# Reading a nanobody interface through a ranked series of mutants

The target was a putative pterin-4-alpha-carbinolamine dehydratase from Pseudomonadota. The site on it was a mostly helical surface that included the end of the chain, and the binder was a 120-residue nanobody.

Target sequence: MSTALSEKTCSACRGGVPSLDTDEAGKLLAEVPEWQLNDDATLLSREFRFDNFRQAMTFAGQVGELAEEQGHHPVITFGWGFCRIETQTRKIHGLHENDFILAAKIDELLN

Starting nanobody: EVQLVESGGGVVQPGGSLRLSCAASGFIFKLAVMSWVRQAPGKGPEWVSSIDDIFNTILYADSVKGRFTISRDNSKNTLYLQMNSLRPEDTALYYCAKENIGKKEPFDYSSQGTLVTVSS

Folding the sequences together gives this model.
């Protein structure tokens, strides 16, 4: 069996490495099917829905701690009843496997 | 699958002490808000204490403040409740619980509970 994305660990990304192309990103997206790519496949995002502000805040805190552990940091936006996560790899102006690894781990927080 | 298994209950005299443990698996323990809940015979569940390491928040029900101490060991995926100065009204089945976010059920509870009986 191949290693699931959620079992991998984010690694340092060197500048100058090309970002994932649409085909590569699409294959990884299949492992995190509730996430969305933007039109040019440079941003990976998901919005999570909750019943109130406290749930959203708790989830955002959990995502934040996970991001610190992985060394890969998303933009987290939350408010009453929602938390939106946006991830990309700014050094390469697009997506890296790290973005999908982080997304998979975030999904497991709902476990 | 979330699994919570508690232990450490028993029979003690008023004023005695017990330490409850809850072994956890099936989720990322250190990120979860964990709680103790108790149910006295013939009564509904009563929240006792909660711990959240992310926001460094520890809360207690007024009835147990100063007597009970919640703690966790994230390296062992274990939640604890140190119960001191026990009173007959603390007699209950004690459950550990994991707070859920975005699920239909607001908590996952341990299945069995551990019985604490405080009597002479």
């Amino acid at each position: 069996m191949s290693t699931a994305l959620s079992e991998k660990t984010c690694s340092a990304c060197r500048g100058g490495v090309p970002s994932l192309d649409t085909d590569e990103a699409g294959k990884l997206l299949a492992e995190v099917p509730e996430w969305q790519l933007n039109d040019d496949a440079t941003l990976l995002s998901r919005e999570f829905r909750f019943d109130n502000f406290r749930q959203a805040m708790t989830f955002a805190g959990q995502v934040g701690e996970l991001a610190e552990e992985q060394g890969h940091h998303p933009v987290i936006t939350f408010g009453w009843g929602f938390c939106r996560i946006e991830t990309q790899t700014r050094k390469i102006h697009g997506l890296h496997e790290n973005d999908f690894i982080l997304a998979a781990k975030i999904d497991e927080l709902l476990n | 699958e979330v699994q919570l298994v508690e232990s450490g209950g028993g029979v003690v005299q008023p004023g005695g002490s017990l330490r409850l443990s809850c072994a956890a698996s099936g989720f990322i323990f250190k990120l979860a808000v964990m709680s103790w809940v108790r149910q006295a015979p013939g009564k509904g569940p009563e929240w006792v204490s909660s711990i959240d390491d992310i926001f460094n928040t520890i809360l207690y029900a007024d009835s147990v403040k100063g007597r009970f101490t919640i703690s966790r060991d994230n390296s062992k995926n274990t939640l604890y409740l140190q119960m001191n100065s026990l009173r007959p009204e603390d007699t209950a089945l004690y459950y550990c619980a994991k707070e859920n976010i975005g699920k239909k059920e607001p908590f996952d509870y341990s299945s069995q509970g551990t019985l604490v009986t405080v009597s002479s």

Numbering is sequential along each chain, with no antibody scheme applied. Every structure and outcome was computed, and none was confirmed by experiment.

In the starting model, binder K30 in CDR1 formed a salt bridge with target E69, while binder L31 hydrogen-bonded through its backbone to target Q62 and rested against E65. In CDR2, binder I54 and F55 lay along the same target helix, between M57 and E65. In CDR3, binder I101 sat among target F50, Q55, T58 and F59, and binder K103 met the target's last residue, N111.

## 1. I54->Y

I54->Y — predicted call: worse. Binder I54 had rested against target G61, Q62 and E65, and with tyrosine the nanobody could not be placed reliably. Glycine leaves a shallow spot on a helix, which probably offered too little room for an aromatic ring. The starting design remained the running best.

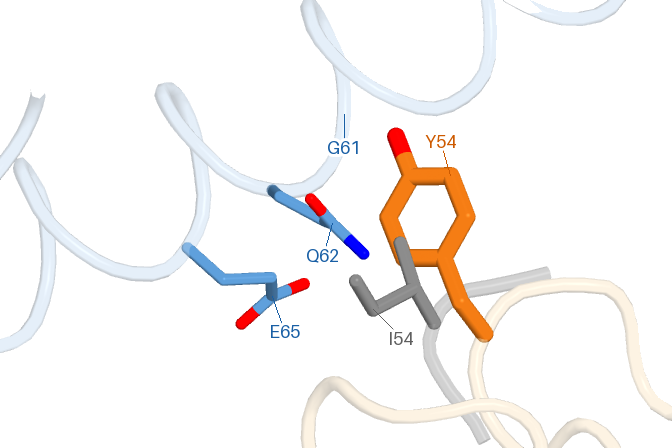
The I54->Y swap, with the old side chain in gray, the new one in orange, and target G61, Q62 and E65 in blue. Here and below, any dashes link polar atoms that lie close in one sampled model; the discussion ignores those that don't recur across predictions.

## 2. K30->N, G102->L and K103->V

The mutant combining K30->N, G102->L and K103->V was expected to bind less avidly than the running best. The binder's two lysines had contacted target E69 and N111, and its G102 had grazed target F50. No dependable arrangement emerged afterward. Lost positive charge or a less flexible CDR3 could have been responsible, but the effects could not be separated. None of the swaps was kept.

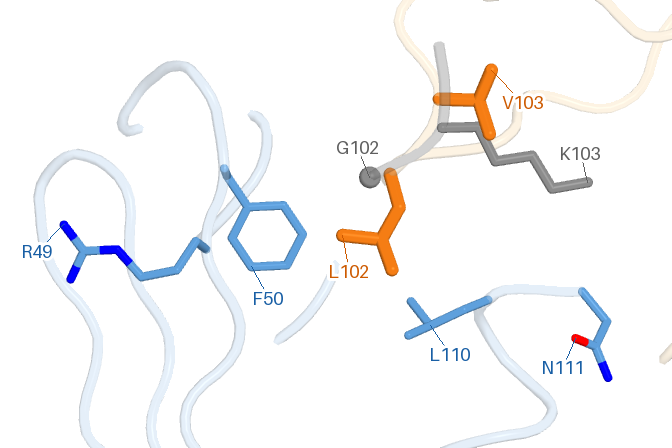
The G102->L and K103->V swaps beside target R49, F50, L110 and N111.

## 3. I101->L

The binder bearing I101->L was predicted to engage the target more tightly than the running best did. Leucine touched the same target residues as isoleucine: F50, Q55, T58 and F59. The contacts alone therefore did not explain the gain. Leucine branches one carbon farther from the backbone, which may have suited the space beside the two phenylalanines. This mutant became the running best.

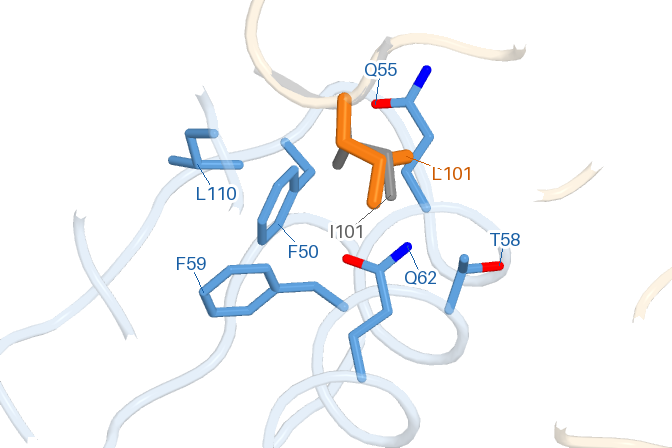
The I101->L swap among target F50, Q55, T58 and F59.

## 4. I54->V

I54->V — computed call: better. The smaller valine kept target G61 and E65 but gave up Q62. Elsewhere, binder K98 gained a hydrogen bond to the backbone of target N111, suggesting that trimming one carbon let the nanobody settle a little differently. The running best now carried both V54 and L101.

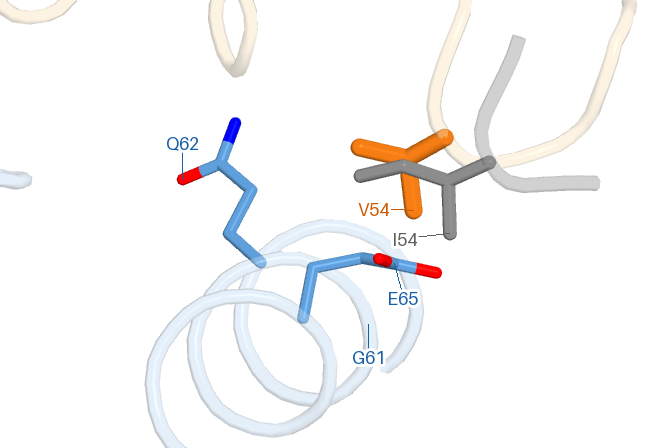
The I54->V swap beside target G61, Q62 and E65.

## 5. L31->I

The L31->I mutant was expected to bind far less avidly than the running best. Binder L31 had made its backbone hydrogen bond to target Q62 and, by this stage, leaned on both E65 and L109. With isoleucine, the complex became uncertain. Since the two side chains are similarly hydrophobic, shape was the likelier problem, and leucine stayed.

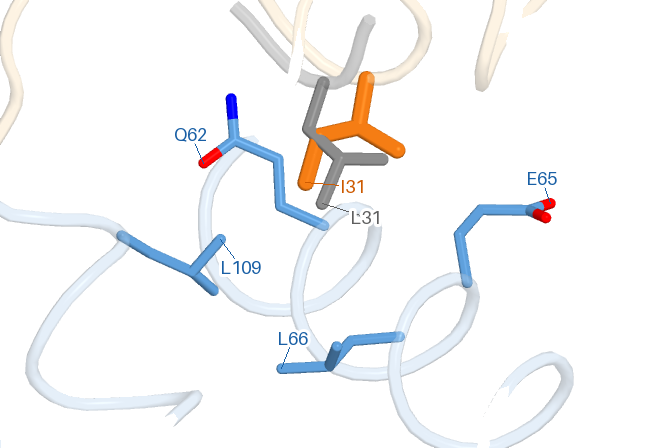
The L31->I swap near target Q62, E65, L66 and L109.

## 6. A32->Y

With A32->Y, the binder was predicted to engage the target far less tightly than the running best did. Binder A32, in CDR1, had only brushed target Q62, and the mutant found no convincing placement. A residue with little contact may still have little room, and tyrosine plausibly crowded the interface or its own loop. Alanine was retained.

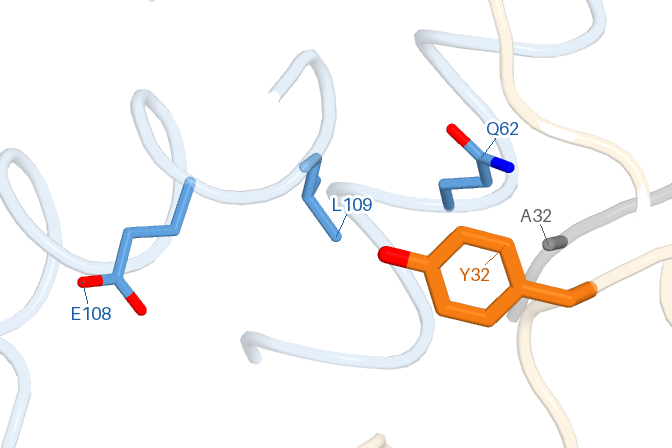
The A32->Y swap near target Q62, E108 and L109.

## 7. K98->T

K98->T — predicted call: far worse. From the base of CDR3, binder K98 had donated a hydrogen bond to the backbone of target N111. Threonine was probably too short to span that gap, although the mutant's model was too uncertain to show its contacts. The swap was dropped.

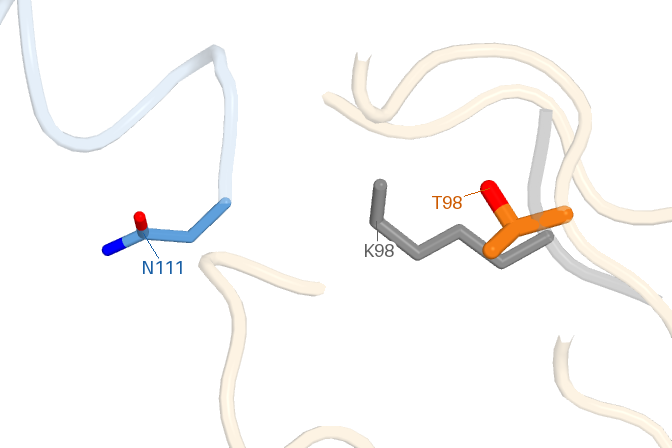
The K98->T mutant laid onto the earlier design's pose, with target N111.

## 8. F27->R, K30->D and F55->L

The mutant carrying F27->R, K30->D and F55->L was expected to bind far less avidly than the running best. Binder F27 had skimmed target N111, binder K30 had paired with target E69, and binder F55 had covered target M57 and G61. No trustworthy complex remained. Aspartate facing a glutamate suggested charge repulsion, but losing either aromatic ring could also have mattered. All three swaps were left behind.

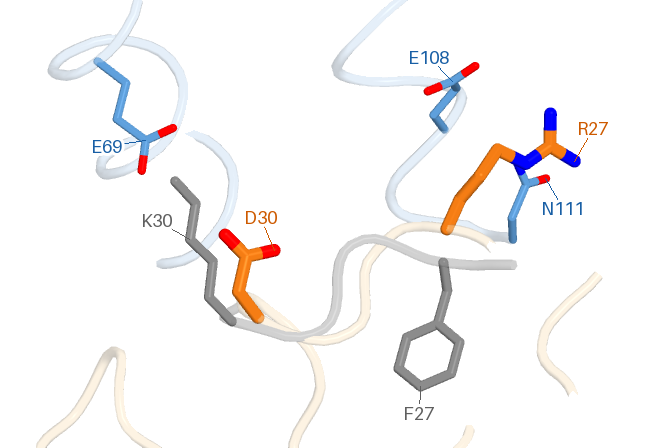
The F27->R and K30->D swaps laid onto the earlier design's pose, with target E69, E108 and N111.

## 9. L31->A

The binder bearing L31->A was modelled as engaging the target far less tightly than the running best did. Its position on the target was unresolved, but a methyl group would hardly replace leucine's contacts with target E65 and L109. Together with the isoleucine result, this suggested that both bulk and shape mattered here. Binder L31 stayed.

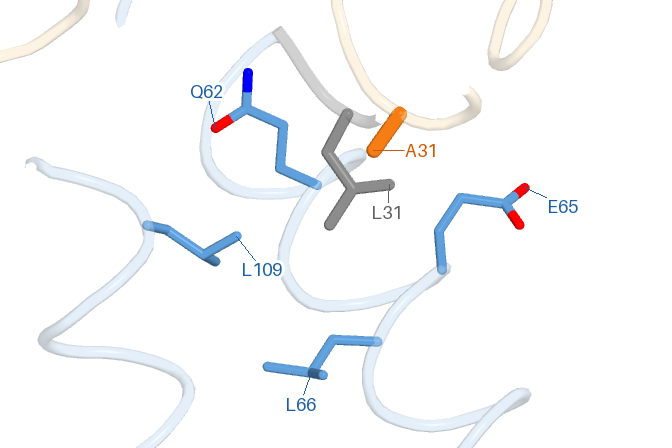
The L31->A swap near target Q62, E65, L66 and L109.

## 10. K103->M

K103->M — computed call: worse. Binder K103 had lain against target N111, whereas methionine only grazed target D51. Binder K104 gained a hydrogen bond to the backbone of target L110, but that did not compensate. Methionine is long but neutral, so lysine's charge may have been useful near the target's C-terminus. The running best was unchanged.

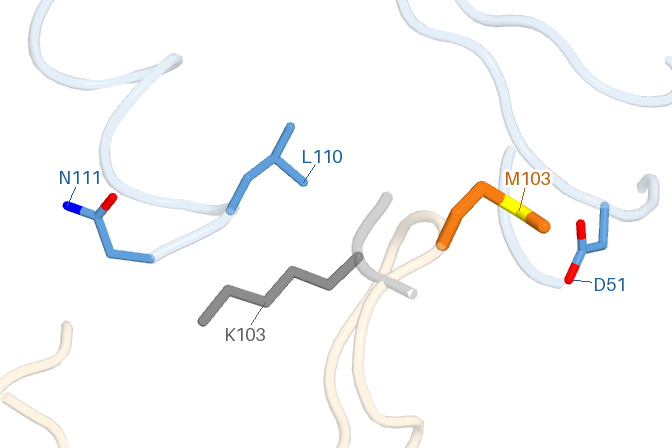
The K103->M swap with target D51, L110 and N111.

## 11. L101->Y

The L101->Y mutant was expected to bind far less avidly than the running best. Binder L101 had nestled among target F50, Q55, T58 and F59, and tyrosine left the docking in doubt. Aromatic neighbours do not guarantee space for another ring, and this one was probably too large or too polar at its tip. Leucine was kept.

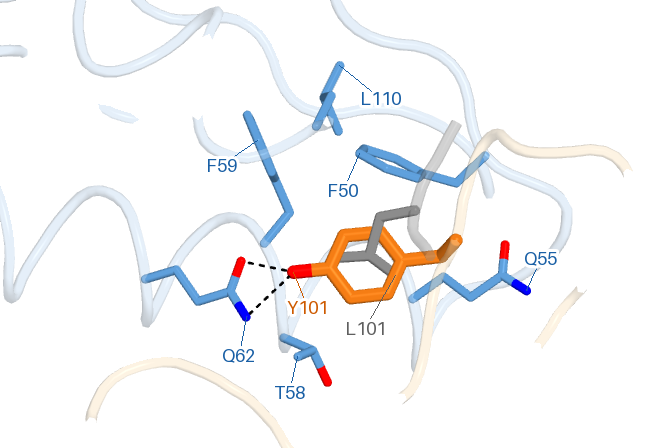
The L101->Y swap among target F50, Q55, T58 and F59.

## 12. V54->L

The binder bearing V54->L was predicted to engage the target less tightly than the running best did. Valine had touched target G61 and E65, while leucine touched Q62 and E65. Binder F55 also lost its contact with target G61. The longer side chain seemed to hold CDR2 away from the glycine, and valine stayed.

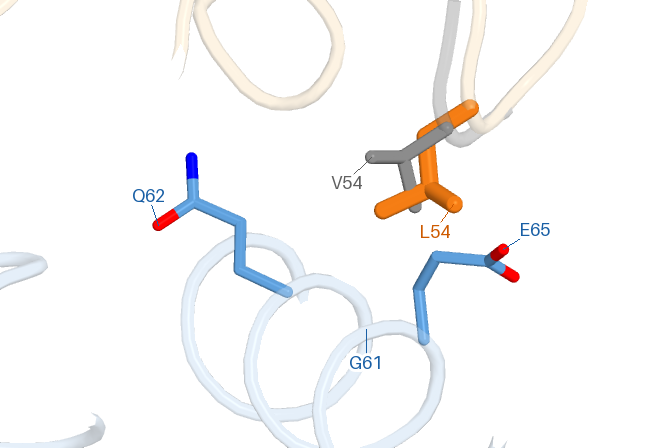
The V54->L swap beside target G61, Q62 and E65.

## 13. K30->R, D52->F and T57->L

K30->R, D52->F and T57->L — predicted call: far worse. Binder R30 preserved the salt bridge to target E69. In CDR2, binder D52 and T57 had lacked stable partners, whereas the new phenylalanine lay against target T58 and Q62 and the new leucine brushed target R54. These contacts did not explain the decline, a reminder that touching more of the target need not help. None of the swaps was carried forward.

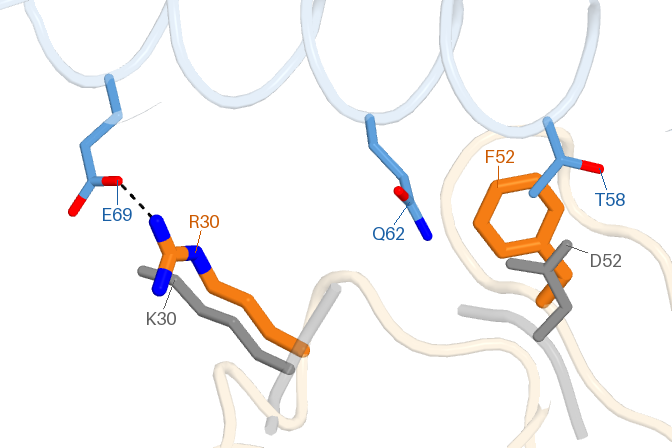
The K30->R and D52->F swaps with target T58, Q62 and E69.

## 14. K103->N

The K103->N mutant was expected to bind less avidly than the running best. Asparagine lost lysine's contact with target N111 and found no lasting replacement, while binder L101 lost target T58. Being shorter and neutral, asparagine may have anchored CDR3 less well. Lysine was retained.

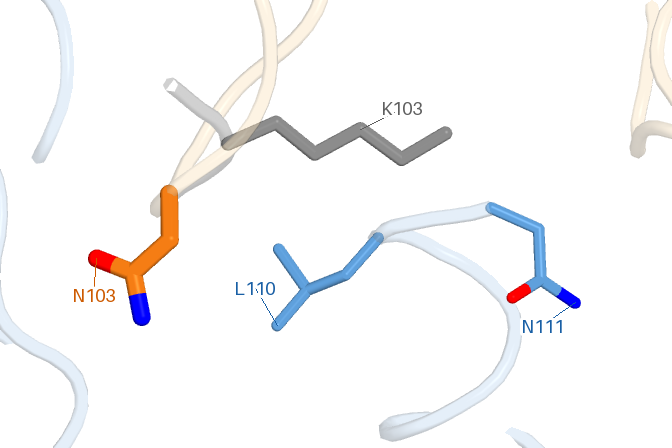
The K103->N swap near target L110 and N111.

## 15. L101->I

The binder bearing L101->I was computed to engage the target less tightly than the running best did. Restoring isoleucine kept target F50, Q55 and T58 but lost F59, and binder K103 slipped from target N111. Leucine had now ranked above isoleucine with either I54 or V54 in the binder, supporting a preference for its shape, and it stayed.

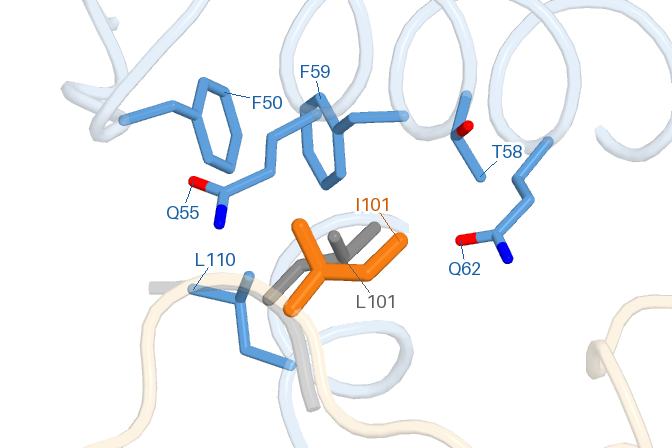
The L101->I swap among target F50, Q55, T58 and F59.

## 16. K98->R

K98->R — computed call: far worse. Lysine had hydrogen-bonded to the backbone of target N111, and the arginine mutant gave no reliable complex. Positive charge alone was apparently insufficient. With threonine also disfavored, the position seemed to need lysine's particular reach and compact tip. The swap was dropped.

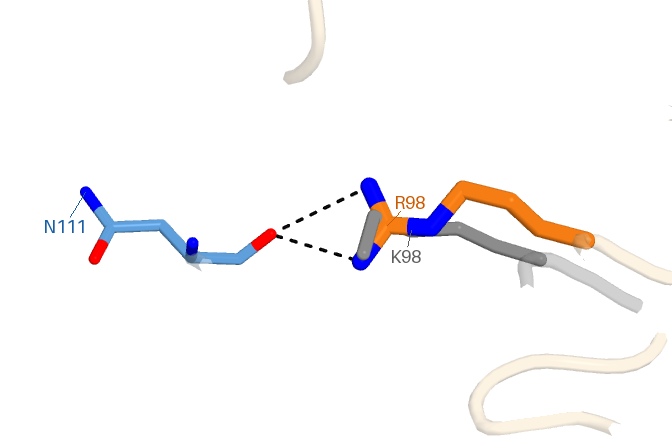
The K98->R swap beside target N111.

## 17. V54->Y

The V54->Y mutant was expected to bind far less avidly than the running best. Valine's fit against target G61 and E65 gave way to an ill-defined interface. As when tyrosine replaced isoleucine here, crowding against the helix was the likely cause. The running best kept valine.

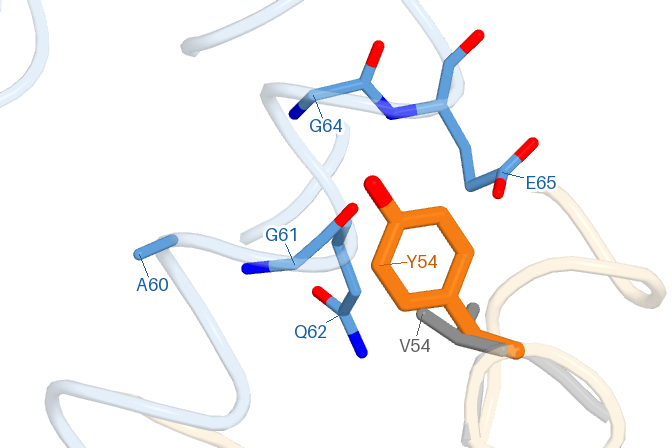
The V54->Y mutant laid onto the earlier design's pose, with target A60, G61, Q62, G64 and E65.

## 18. V54->H

With V54->H, the binder was predicted to engage the target far less tightly than the running best did. Histidine could in principle hydrogen-bond to target E65, but no credible arrangement replaced valine's contacts with G61 and E65. Even this smaller, polar ring appeared to be too much for the space, and it was not kept.

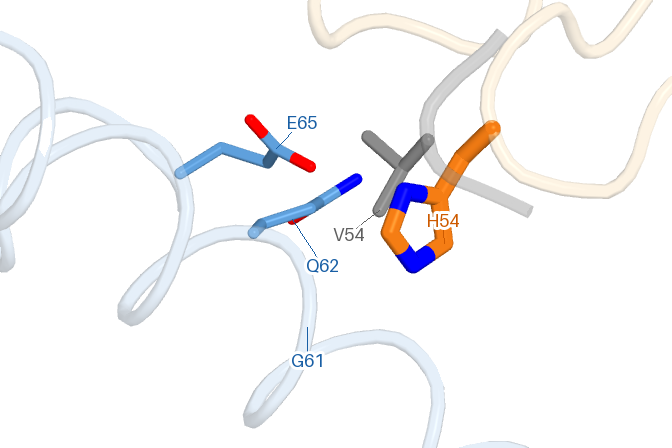
The V54->H swap beside target G61, Q62 and E65.

## 19. I28->T, K30->H and V33->I

I28->T, K30->H and V33->I — predicted call: far better. Binder I28 had only skimmed target K105, E108 and L109, whereas threonine settled against L109. Binder H30 replaced the salt bridge to target E69 with a hydrogen bond and close packing. Binder I33, like the valine before it, made only glancing contact with target T58.

Elsewhere, binder L31 gained target L66 and binder V54 gained target Q62. CDR1 may have seated more closely across the helices, although no single swap could be credited. This mutant became the running best.

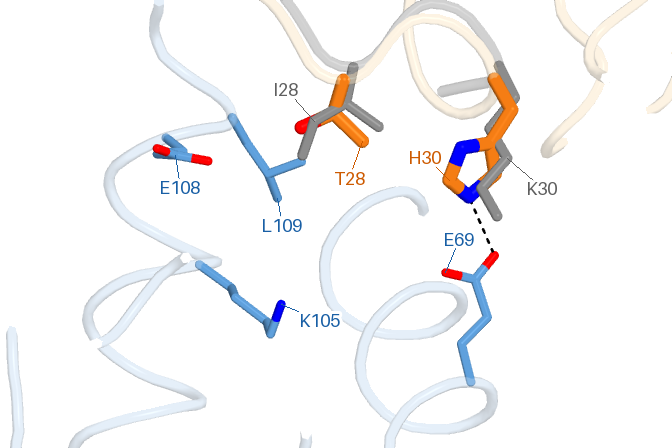
The I28->T and K30->H swaps with target E69, K105, E108 and L109.

## The final design and what the target wants

Mutant 19 was the overall best, ranking far above the start with a confidently predicted interface. It carried I28->T, K30->H, V33->I, I54->V and I101->L.

Final nanobody: EVQLVESGGGVVQPGGSLRLSCAASGFTFHLAIMSWVRQAPGKGPEWVSSIDDVFNTILYADSVKGRFTISRDNSKNTLYLQMNSLRPEDTALYYCAKENLGKKEPFDYSSQGTLVTVSS

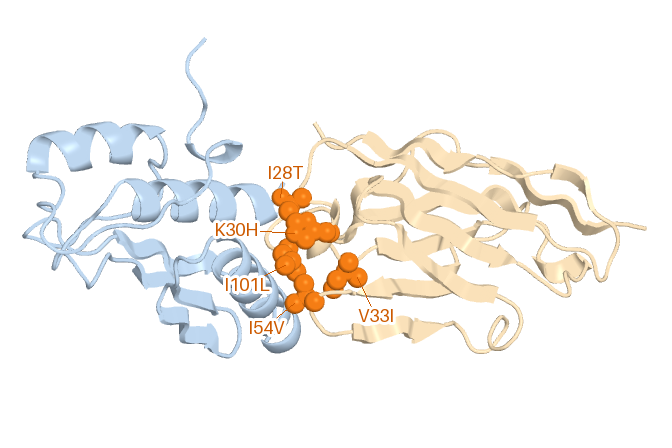
The whole final complex, with the target in pale blue, the binder in pale orange, and side chains that differ from the start as orange spheres.

The predictions favored closely fitted aliphatic side chains at the centre of the interface: binder L31 against target E65, L66 and L109, a small valine at binder position 54 over target G61, and binder L101 beside target F50 and F59. Near target N111, they favored lysine at binder positions 98 and 103.

Binder T28 against target L109 and binder H30 against target E69 were favored as a set with binder I33. Binder F55 covered target M57 and G61, but was never varied alone.

The predictions argued against tyrosine at binder positions 32, 54 and 101, against every replacement tried that was larger than valine at 54, and against alanine at 31. Even conservative swaps, such as isoleucine for leucine at 31 or 101 and arginine for lysine at 98, weakened predicted binding, so this surface appeared to want the matching shape as well as the matching chemistry.